Client: A loop methionine sits at the heart of this site on my target, a PTS EIIA type-1 domain-containing protein.

The target sequence: MFKFFRRNKSRDILAPMMGKIINIENVPDEVFSQKMVGDGIAIEPTDGIAVAPCDGKIIQIFPTNHAIGIETEEGLQILIHIGIDTVELKGEGFKSYVNKGDYVKAGDKLLEVDLEYLKKNGKSIISPIVITNMELVDSLNKMKGYVKAFSDSIMKINLKAK

My starting nanobody: QVQLVESGGGVVQTGDSLMLSCTVSGHIPRPKHAGWFRQTPRKQREFVAAINASGDGAIYGNSVKGRFTVSRDNAKNMVYLRMNSLKPEDTAVYFCAVLGNISFDLRDPDFWDYWGQGTQVTVSS

A model of the two together, with the target as the first chain:
């Protein structure tokens, strides 16, 4: 019994941005809303600062800086995607503070985005946060409502036993 | 060392149904999404459908939405495309593909990593 307790890890995923949680199914892009990338939530942000939602390694930064992948110690992979169709902006309005291979702690600054620039260019600011390797996940509890970056949890994950 | 082998193509009549199968073998990196594309001789590959690794999410090309269904059986390493209400415009070589990297532009063939050899579907008037 105590071994089982030690092997079943609960993981909090913190809000990477301040804003309102949106159900993934309501994201205005079928790739996300049909969970083609993974399962999770989205945030409609109120500011353009994105921070690490958990401790981990940066495994991917897209050349246009609109999306970052983080892998936890357990191998859980989390993607933060800022806005919808924002790759089409070709990096304009985005600034990265990290590189692929960097180790980060929850709360470390990752990206900055000019939300008004996205809106002016007709882009949704709704930003998916998804687990891309759901096969590691035993259960996923999604939060709702308004969240503050770093301070509030957006998801609780129970990982499958190894 | 990944291999994808399509089967189930053939000649059918307008309005018929057909099911394509794709056998997937070898080690496939995450995310392991599967998809179907089609190509006619003078055109680039057209997106038909994609399905996520678990099989519970799918997206479709506009010209086939409502008529085609993608599915998978992960225990058998099989991906399927059920094609209903076939039209002459559906005549093409159909390719199975698997995604081995995270991508948000699943409709663009250039973002897919592994491809089958294709199977011909011909829909007669």
């Amino acid at each position: 019994m105590f071994k089982f307790f030690r092997r079943n890890k609960s993981r909090d995923i913190l809000a990477p941005m301040m804003g309102k949680i949106i159900n993934i199914e309501n994201v205005p892009d079928e790739v996300f809303s049909q969970k083609m990338v993974g399962d999770g939530i989205a945030i409609e942000p109120t500011d353009g600062i994105a921070v690490a939602p958990c401790d981990g390694k940066i495994i991917q930064i897209f050349p246009t800086n609109h999306a970052i992948g983080i892998e936890t110690e357990e191998g859980l992979q989390i993607l933060i995607h800022i806005g919808i169709d924002t790759v089409e902006l070709k990096g304009e309005g985005f600034k990265s503070y990290v590189n692929k291979g960097d180790y980060v702690k929850a709360g470390d600054k990752l990206l900055e985005v000019d939300l008004e620039y996205l809106k002016k260019n007709g882009k949704s600011i709704i930003s998916p946060i998804v687990i891309t390797n759901m096969e590691l996940v035993d259960s996923l509890n999604k939060m709702k409502g308004y969240v503050k970056a770093f301070s509030d949890s957006i998801m609780k994950i129970n990982l499958k036993a190894k | 060392q990944v291999q994808l082998v399509e089967s189930g193509g053939g000649v059918v009549q307008t309005g018929d149904s057909l099911m394509l199968s794709c056998t997937v073998s070898g080690h496939i990196p995450r995310p392991k999404h599967a998809g179907w594309f089609r190509q006619t001789p003078r055109k680039q590959r057209e997106f038909v459908a994609a399905i996520n690794a678990s099989g519970d999410g799918a997206i479709y090309g506009n010209s086939v939405k409502g008529r085609f269904t993608v599915s998978r059986d992960n225990a058998k390493n099989m991906v399927y495309l059920r094609m209903n209400s076939l039209k002459p415009e559906d005549t093409a070589v159909y390719f199975c593909a698997v995604l081995g990297n995270i991508s948000f532009d699943l409709r663009d063939p250039d973002f897919w990593d592994y491809w089958g050899q294709g199977t011909q579907v011909t829909v007669s008037s």

How do they meet?

Consultant: All structures and binding effects here are computed, not measured. Numbering runs sequentially along each chain. That methionine, target Met36, touches binder His33 in CDR1, Asn52 and Ile59 in CDR2, and Leu106 in CDR3. Binder Phe104 lies against a largely hydrophobic patch. Binder Lys65 and Arg107 form salt bridges with target Glu30, and binder Arg30 with target Glu135.

Client: Would the R30K/I59L/F104L candidate bind weaker than the start, or stronger?

Consultant: Probably neither; the prediction is roughly equal, so the start remains the incumbent. Lys30 gives up the salt bridge to target Glu135, and Leu59 loses Gln34. Leu104 keeps target Phe32, Val37, Phe62 and His81 but not Ala67 or Leu79, suggesting that the patch doesn't require an aromatic ring.

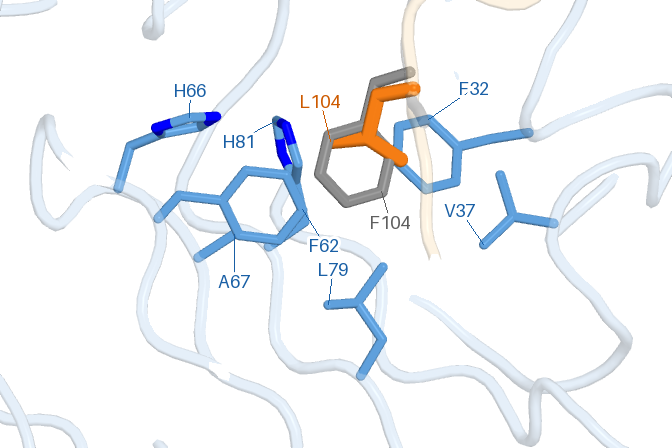
F104L beside target Phe32, Val37, Phe62 and His81, with the old side chain gray, the new one orange and target residues blue. The close-ups each come from a single predicted structure, whose polar contacts are dashed; the discussion ignores those that don't recur across predictions.

Client: Does binding get worse or better with A58M/I59N?

Consultant: Worse, the predictions say, and no reliable pose emerges. In CDR2, Ala58 grazes the target while Ile59 rests against its Glu30, Gln34 and Met36. A polar asparagine may cover the methionine poorly, or the bulk added at 58 may crowd it.

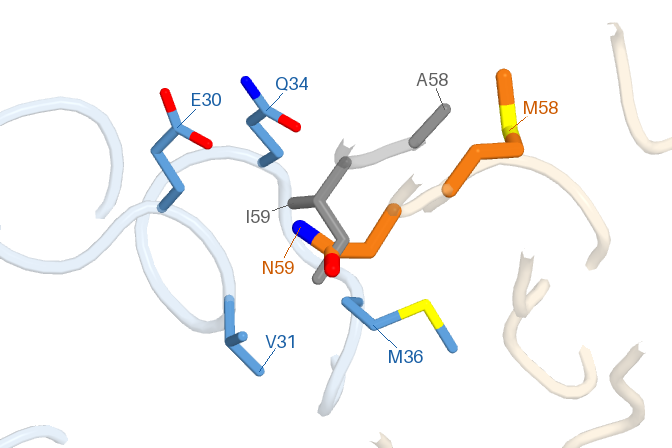
I59N and A58M with target Glu30, Val31, Gln34 and Met36.

Client: What should R107F do to complex formation?

Consultant: It is predicted to leave it unaffected. This CDR3 residue trades its salt bridge with target Glu30 for a faint touch on Val31, so that bridge appears dispensable. The incumbent keeps arginine.

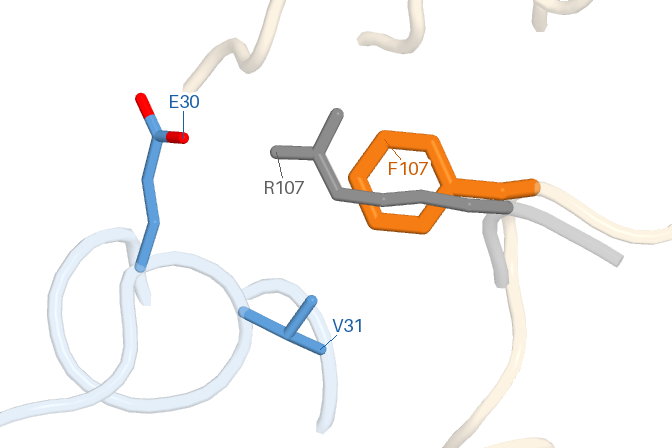
R107F with target Glu30 and Val31.

Client: Does the nanobody bind better with R30V/N52S/I59T/I102R?

Consultant: No, it is predicted to bind worse, and its placement is uncertain. The original residues hold target Glu135, the Lys35 backbone, Met36 and Thr132. Disturbing all three CDRs may remove too much support, but no single mutation can be blamed.

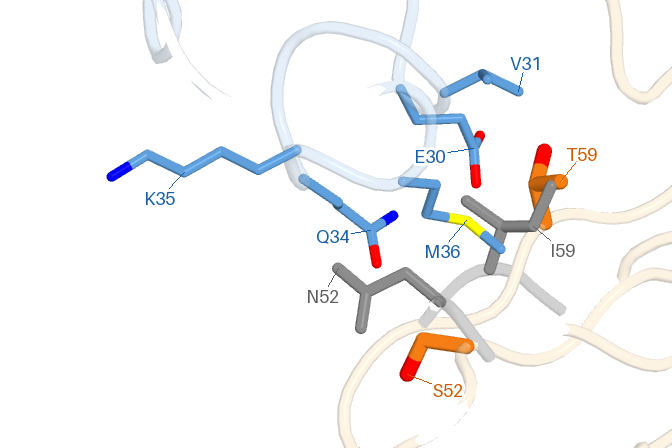
I59T and N52S with target Glu30, Gln34, Lys35 and Met36.

Client: Would F104G/L106V bind weaker than the incumbent, or stronger?

Consultant: Weaker, by prediction, with no dependable structure to inspect. Glycine removes the side chain covering the hydrophobic patch and may loosen CDR3, while valine shortens the one reaching target Val31 and Met36. Either could cost nonpolar packing.

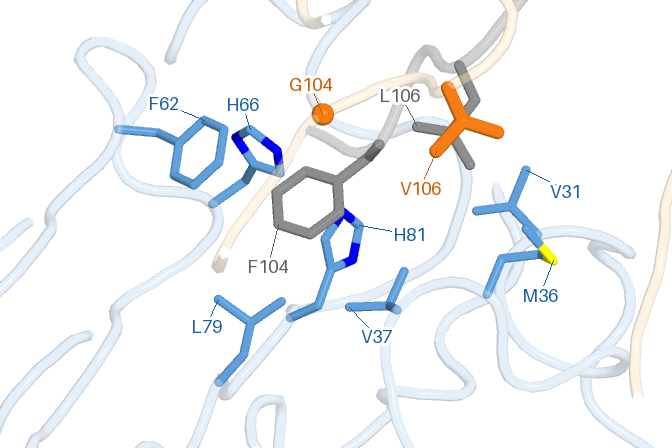
F104G and L106V with target Val31, Met36, Val37 and Phe62.

Client: Is binding worse or better with F104T/D105E/D110N?

Consultant: Better, as modelled, and this becomes the incumbent. Within CDR3, Thr104 retains target Phe32, Val37 and His81 while releasing Phe62, Ala67 and Leu79. Glu105 newly brushes target Val87, and position 110 has no lasting contact either way. The contacts don't explain the gain.

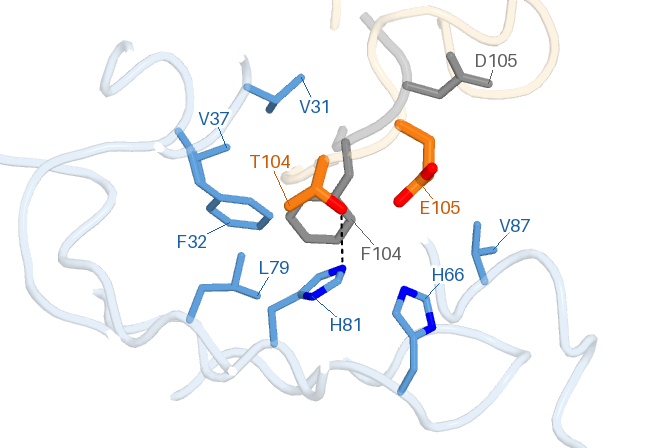
F104T and D105E with target Phe32, Val37, His81 and Val87.

Client: Predict the effect of I51N/I102Q on complex formation.

Consultant: It is predicted to be disfavoured. Ile102 in CDR3 makes a backbone hydrogen bond to target Gln60; glutamine loses it and only skims Val37, Gln60 and Thr132. Position 51 in CDR2 hardly meets target Met36 in either form, though a polar residue there might unsettle the nanobody's own packing.

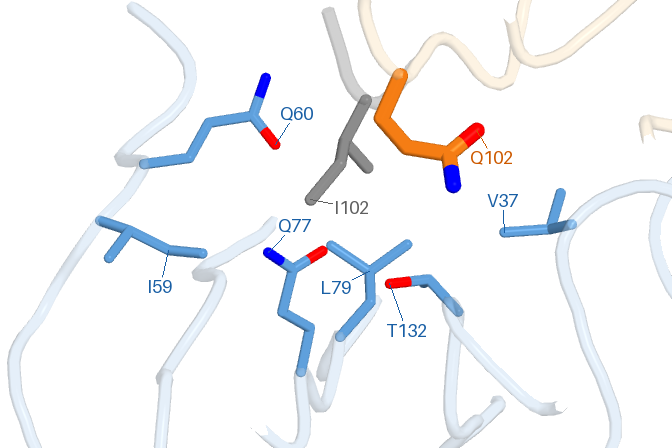
I102Q with target Val37, Gln60 and Thr132.

Client: Does it bind better with R30Y?

Consultant: No, predicted binding is about the same, and Arg30 stays. Tyrosine leans on target Gln77 instead of pairing with Glu135. One contact may offset the other, or neither may matter much.

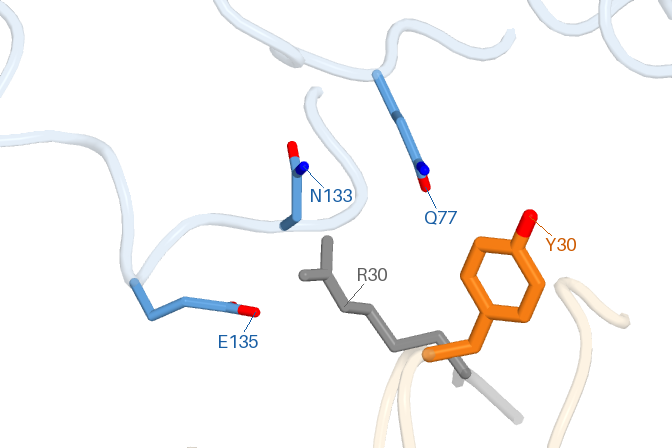
R30Y with target Gln77, Asn133 and Glu135.

Client: Would I59Y/I102N/T104W be weaker or stronger?

Consultant: Weaker is the expectation. Tyr59 exchanges target Gln34 for Val31, and Asn102 keeps the backbone bond to Gln60. Trp104 reaches target Phe62, Leu79 and Thr132 but leaves Phe32 and His81. Elsewhere, binder Glu105 and Phe111 gain target His66 and Phe62 respectively, while binder Arg107 loses its salt bridge. The larger rings may shift the interface, making new contacts without a better fit.

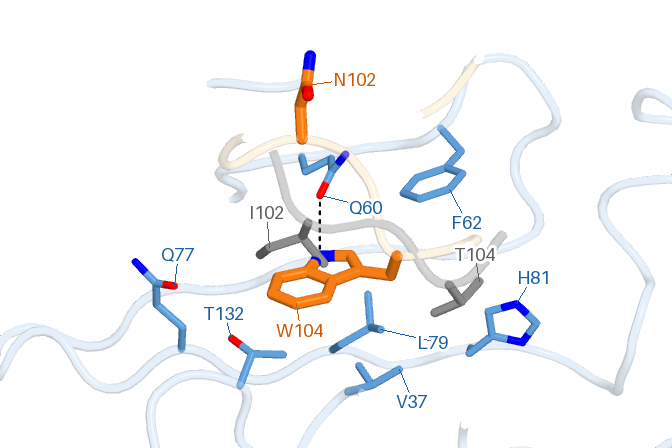
T104W and I102N with target Val37, Gln60, Phe62 and Leu79.

Client: Can you tell me whether A58S/I102L makes binding worse or better?

Consultant: Better, according to the predictions, and both mutations carry forward. Leu102 keeps the backbone bond to target Gln60 and adds packing against the target's Ile59, Gln60 and Thr132. Ser58 lightly meets target Gln34 as well as Met36, while the binder's Ile59 loses Gln34. Leucine branches farther from the backbone and may fit this surface better, though serine could contribute too.

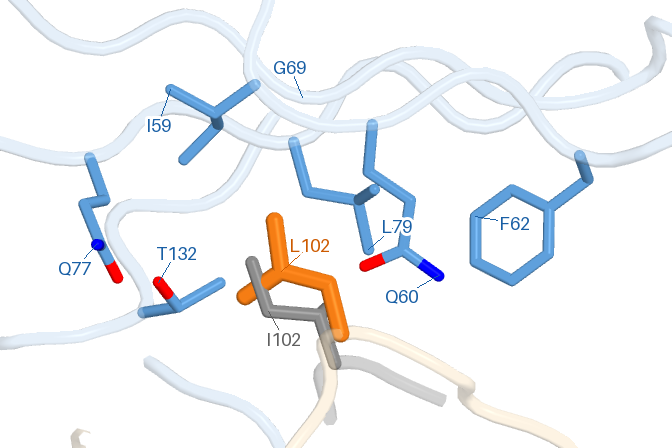
I102L with target Ile59, Gln60, Phe62 and Thr132.

Client: What is the forecast for complex formation with S58T?

Consultant: No change is predicted, so serine stays. Both residues just graze target Gln34 and Met36, and the added methyl group seems to find nothing useful to cover.

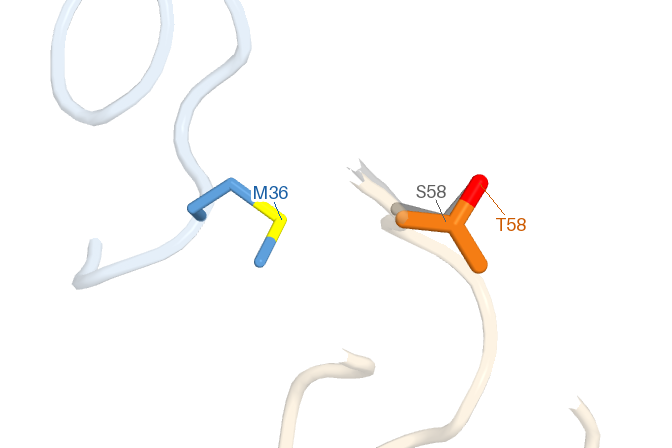
S58T with target Met36.

Client: Does R30T improve binding?

Consultant: No, it is predicted to worsen it. In this incumbent Arg30 only brushes target Gln77, and threonine has no steady partner. Binder Leu102 also loses packing against target Ile59 and Gln60, so the cost may be indirect, though the contacts don't settle it.

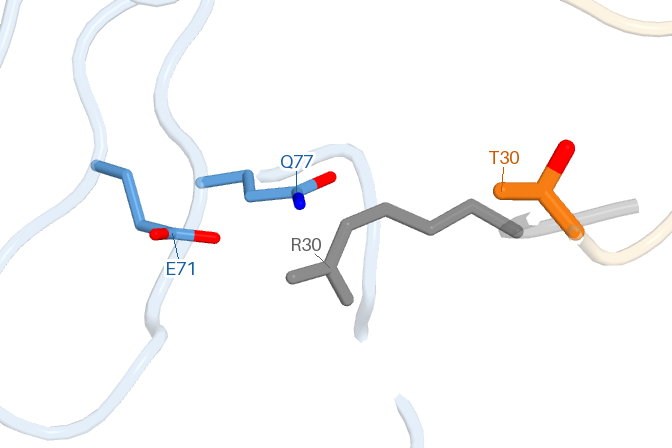
R30T with target Glu71 and Gln77.

Client: Would H33N bind weaker than the incumbent, or stronger?

Consultant: Far stronger, as computed, making it the new incumbent. Asn33 preserves histidine's hydrogen bond to the target Met36 backbone but sheds its packing against Met36 and Val37. Binder Asn52 regains the target Lys35 backbone, binder Ile59 regains Gln34, and binder Arg30 settles against Glu135, although Leu102 loses target Ile59 and Gln60. The smaller amide plausibly lets the nanobody seat better around the methionine loop.

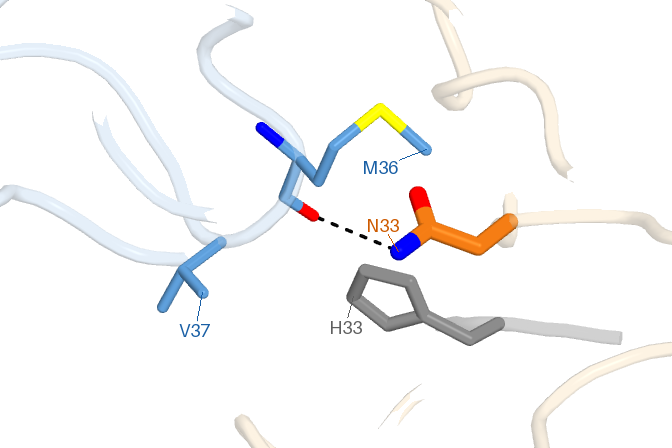
H33N with target Met36 and Val37.

Client: Does binding get worse or better with I51P/S58D/T104L?

Consultant: Far worse, by prediction, with no trustworthy pose. Ile51 and Ser58 barely reach the methionine loop, while Thr104 rests on target Phe32 and Val37. Leucine at 104 is tolerated in an earlier candidate, so suspicion leans toward proline distorting CDR2 or aspartate bringing charge near target Met36.

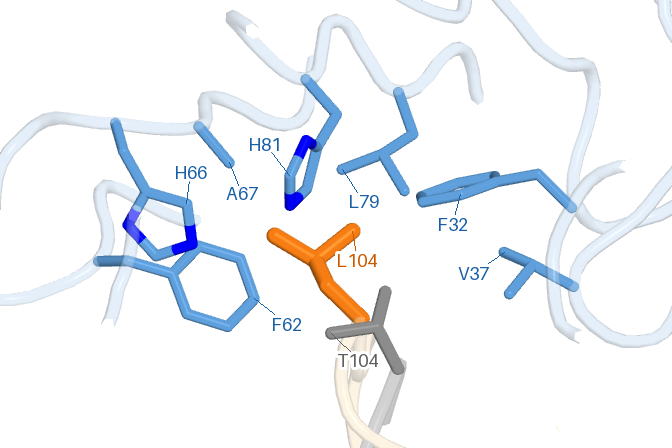
T104L with target Phe32, Val37, Phe62 and His81.

Client: Predict how R30S/A53P/G100V/F111K affects complex formation.

Consultant: It is predicted to be favoured, and all four mutations are kept. Ser30 still touches target Glu135 but gives up arginine's salt bridge, its Asn133 packing and its bond to the Thr132 backbone. Position 53 in CDR2 and positions 100 and 111 in CDR3 have no steady target contact before or after. Binder Leu102 gains target Phe62, while Asn52 loses its bond to target Lys35 and Leu106 loses target Val31. Altered loop shape might account for a gain the contacts don't explain.

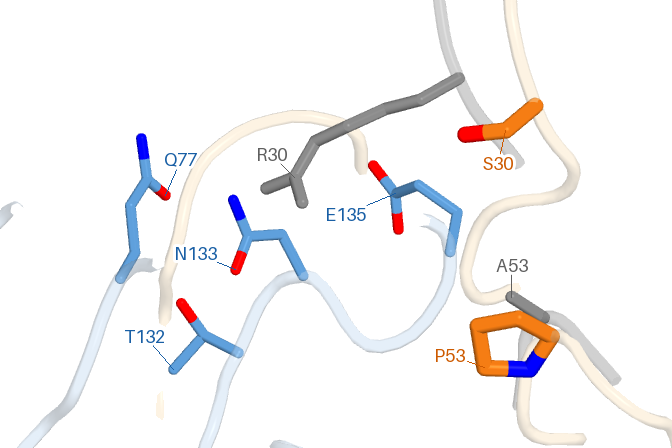
R30S and A53P with target Thr132, Asn133 and Glu135.

Client: Which design is best overall?

Consultant: That one, predicted to bind far better than the start. It carries R30S/H33N/A53P/A58S/G100V/I102L/F104T/D105E/D110N/F111K.

Its sequence: QVQLVESGGGVVQTGDSLMLSCTVSGHIPSPKNAGWFRQTPRKQREFVAAINPSGDGSIYGNSVKGRFTVSRDNAKNMVYLRMNSLKPEDTAVYFCAVLVNLSTELRDPNKWDYWGQGTQVTVSS

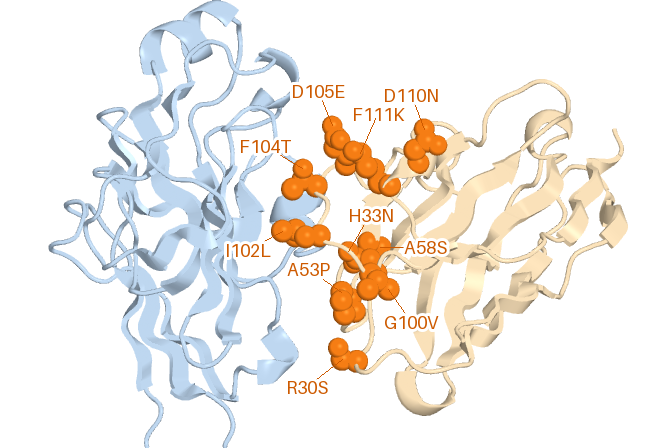
The whole final complex, with the target pale blue, the binder pale orange and side chains that differ from the start as orange spheres.

Client: So what does this target want from a binder?

Consultant: The predictions favour a close fit around target Met36. Small amides at binder 33 and 52 bond to the target backbone at Met36 and Gln34, while aliphatic Ile59 and Leu106 cover the methionine's side chain. Asn33 is the only gain traced to a single mutation. Binder 58 suits a small neutral residue, with Ser58 bonding through its backbone to target Gln34.

In CDR3, they favour leucine at 102, against target Phe62 and Thr132, and a modest threonine at 104 suffices against Phe32. Binder Lys65 and Arg107 pair with target Glu30, though the arginine appears replaceable and the lysine is untested. Binder 30 follows no simple rule.

They argue against glycine or tryptophan at 104, polar replacements at 59 or 102, and asparagine or proline at 51, although each of those warnings comes from mutations made in combination.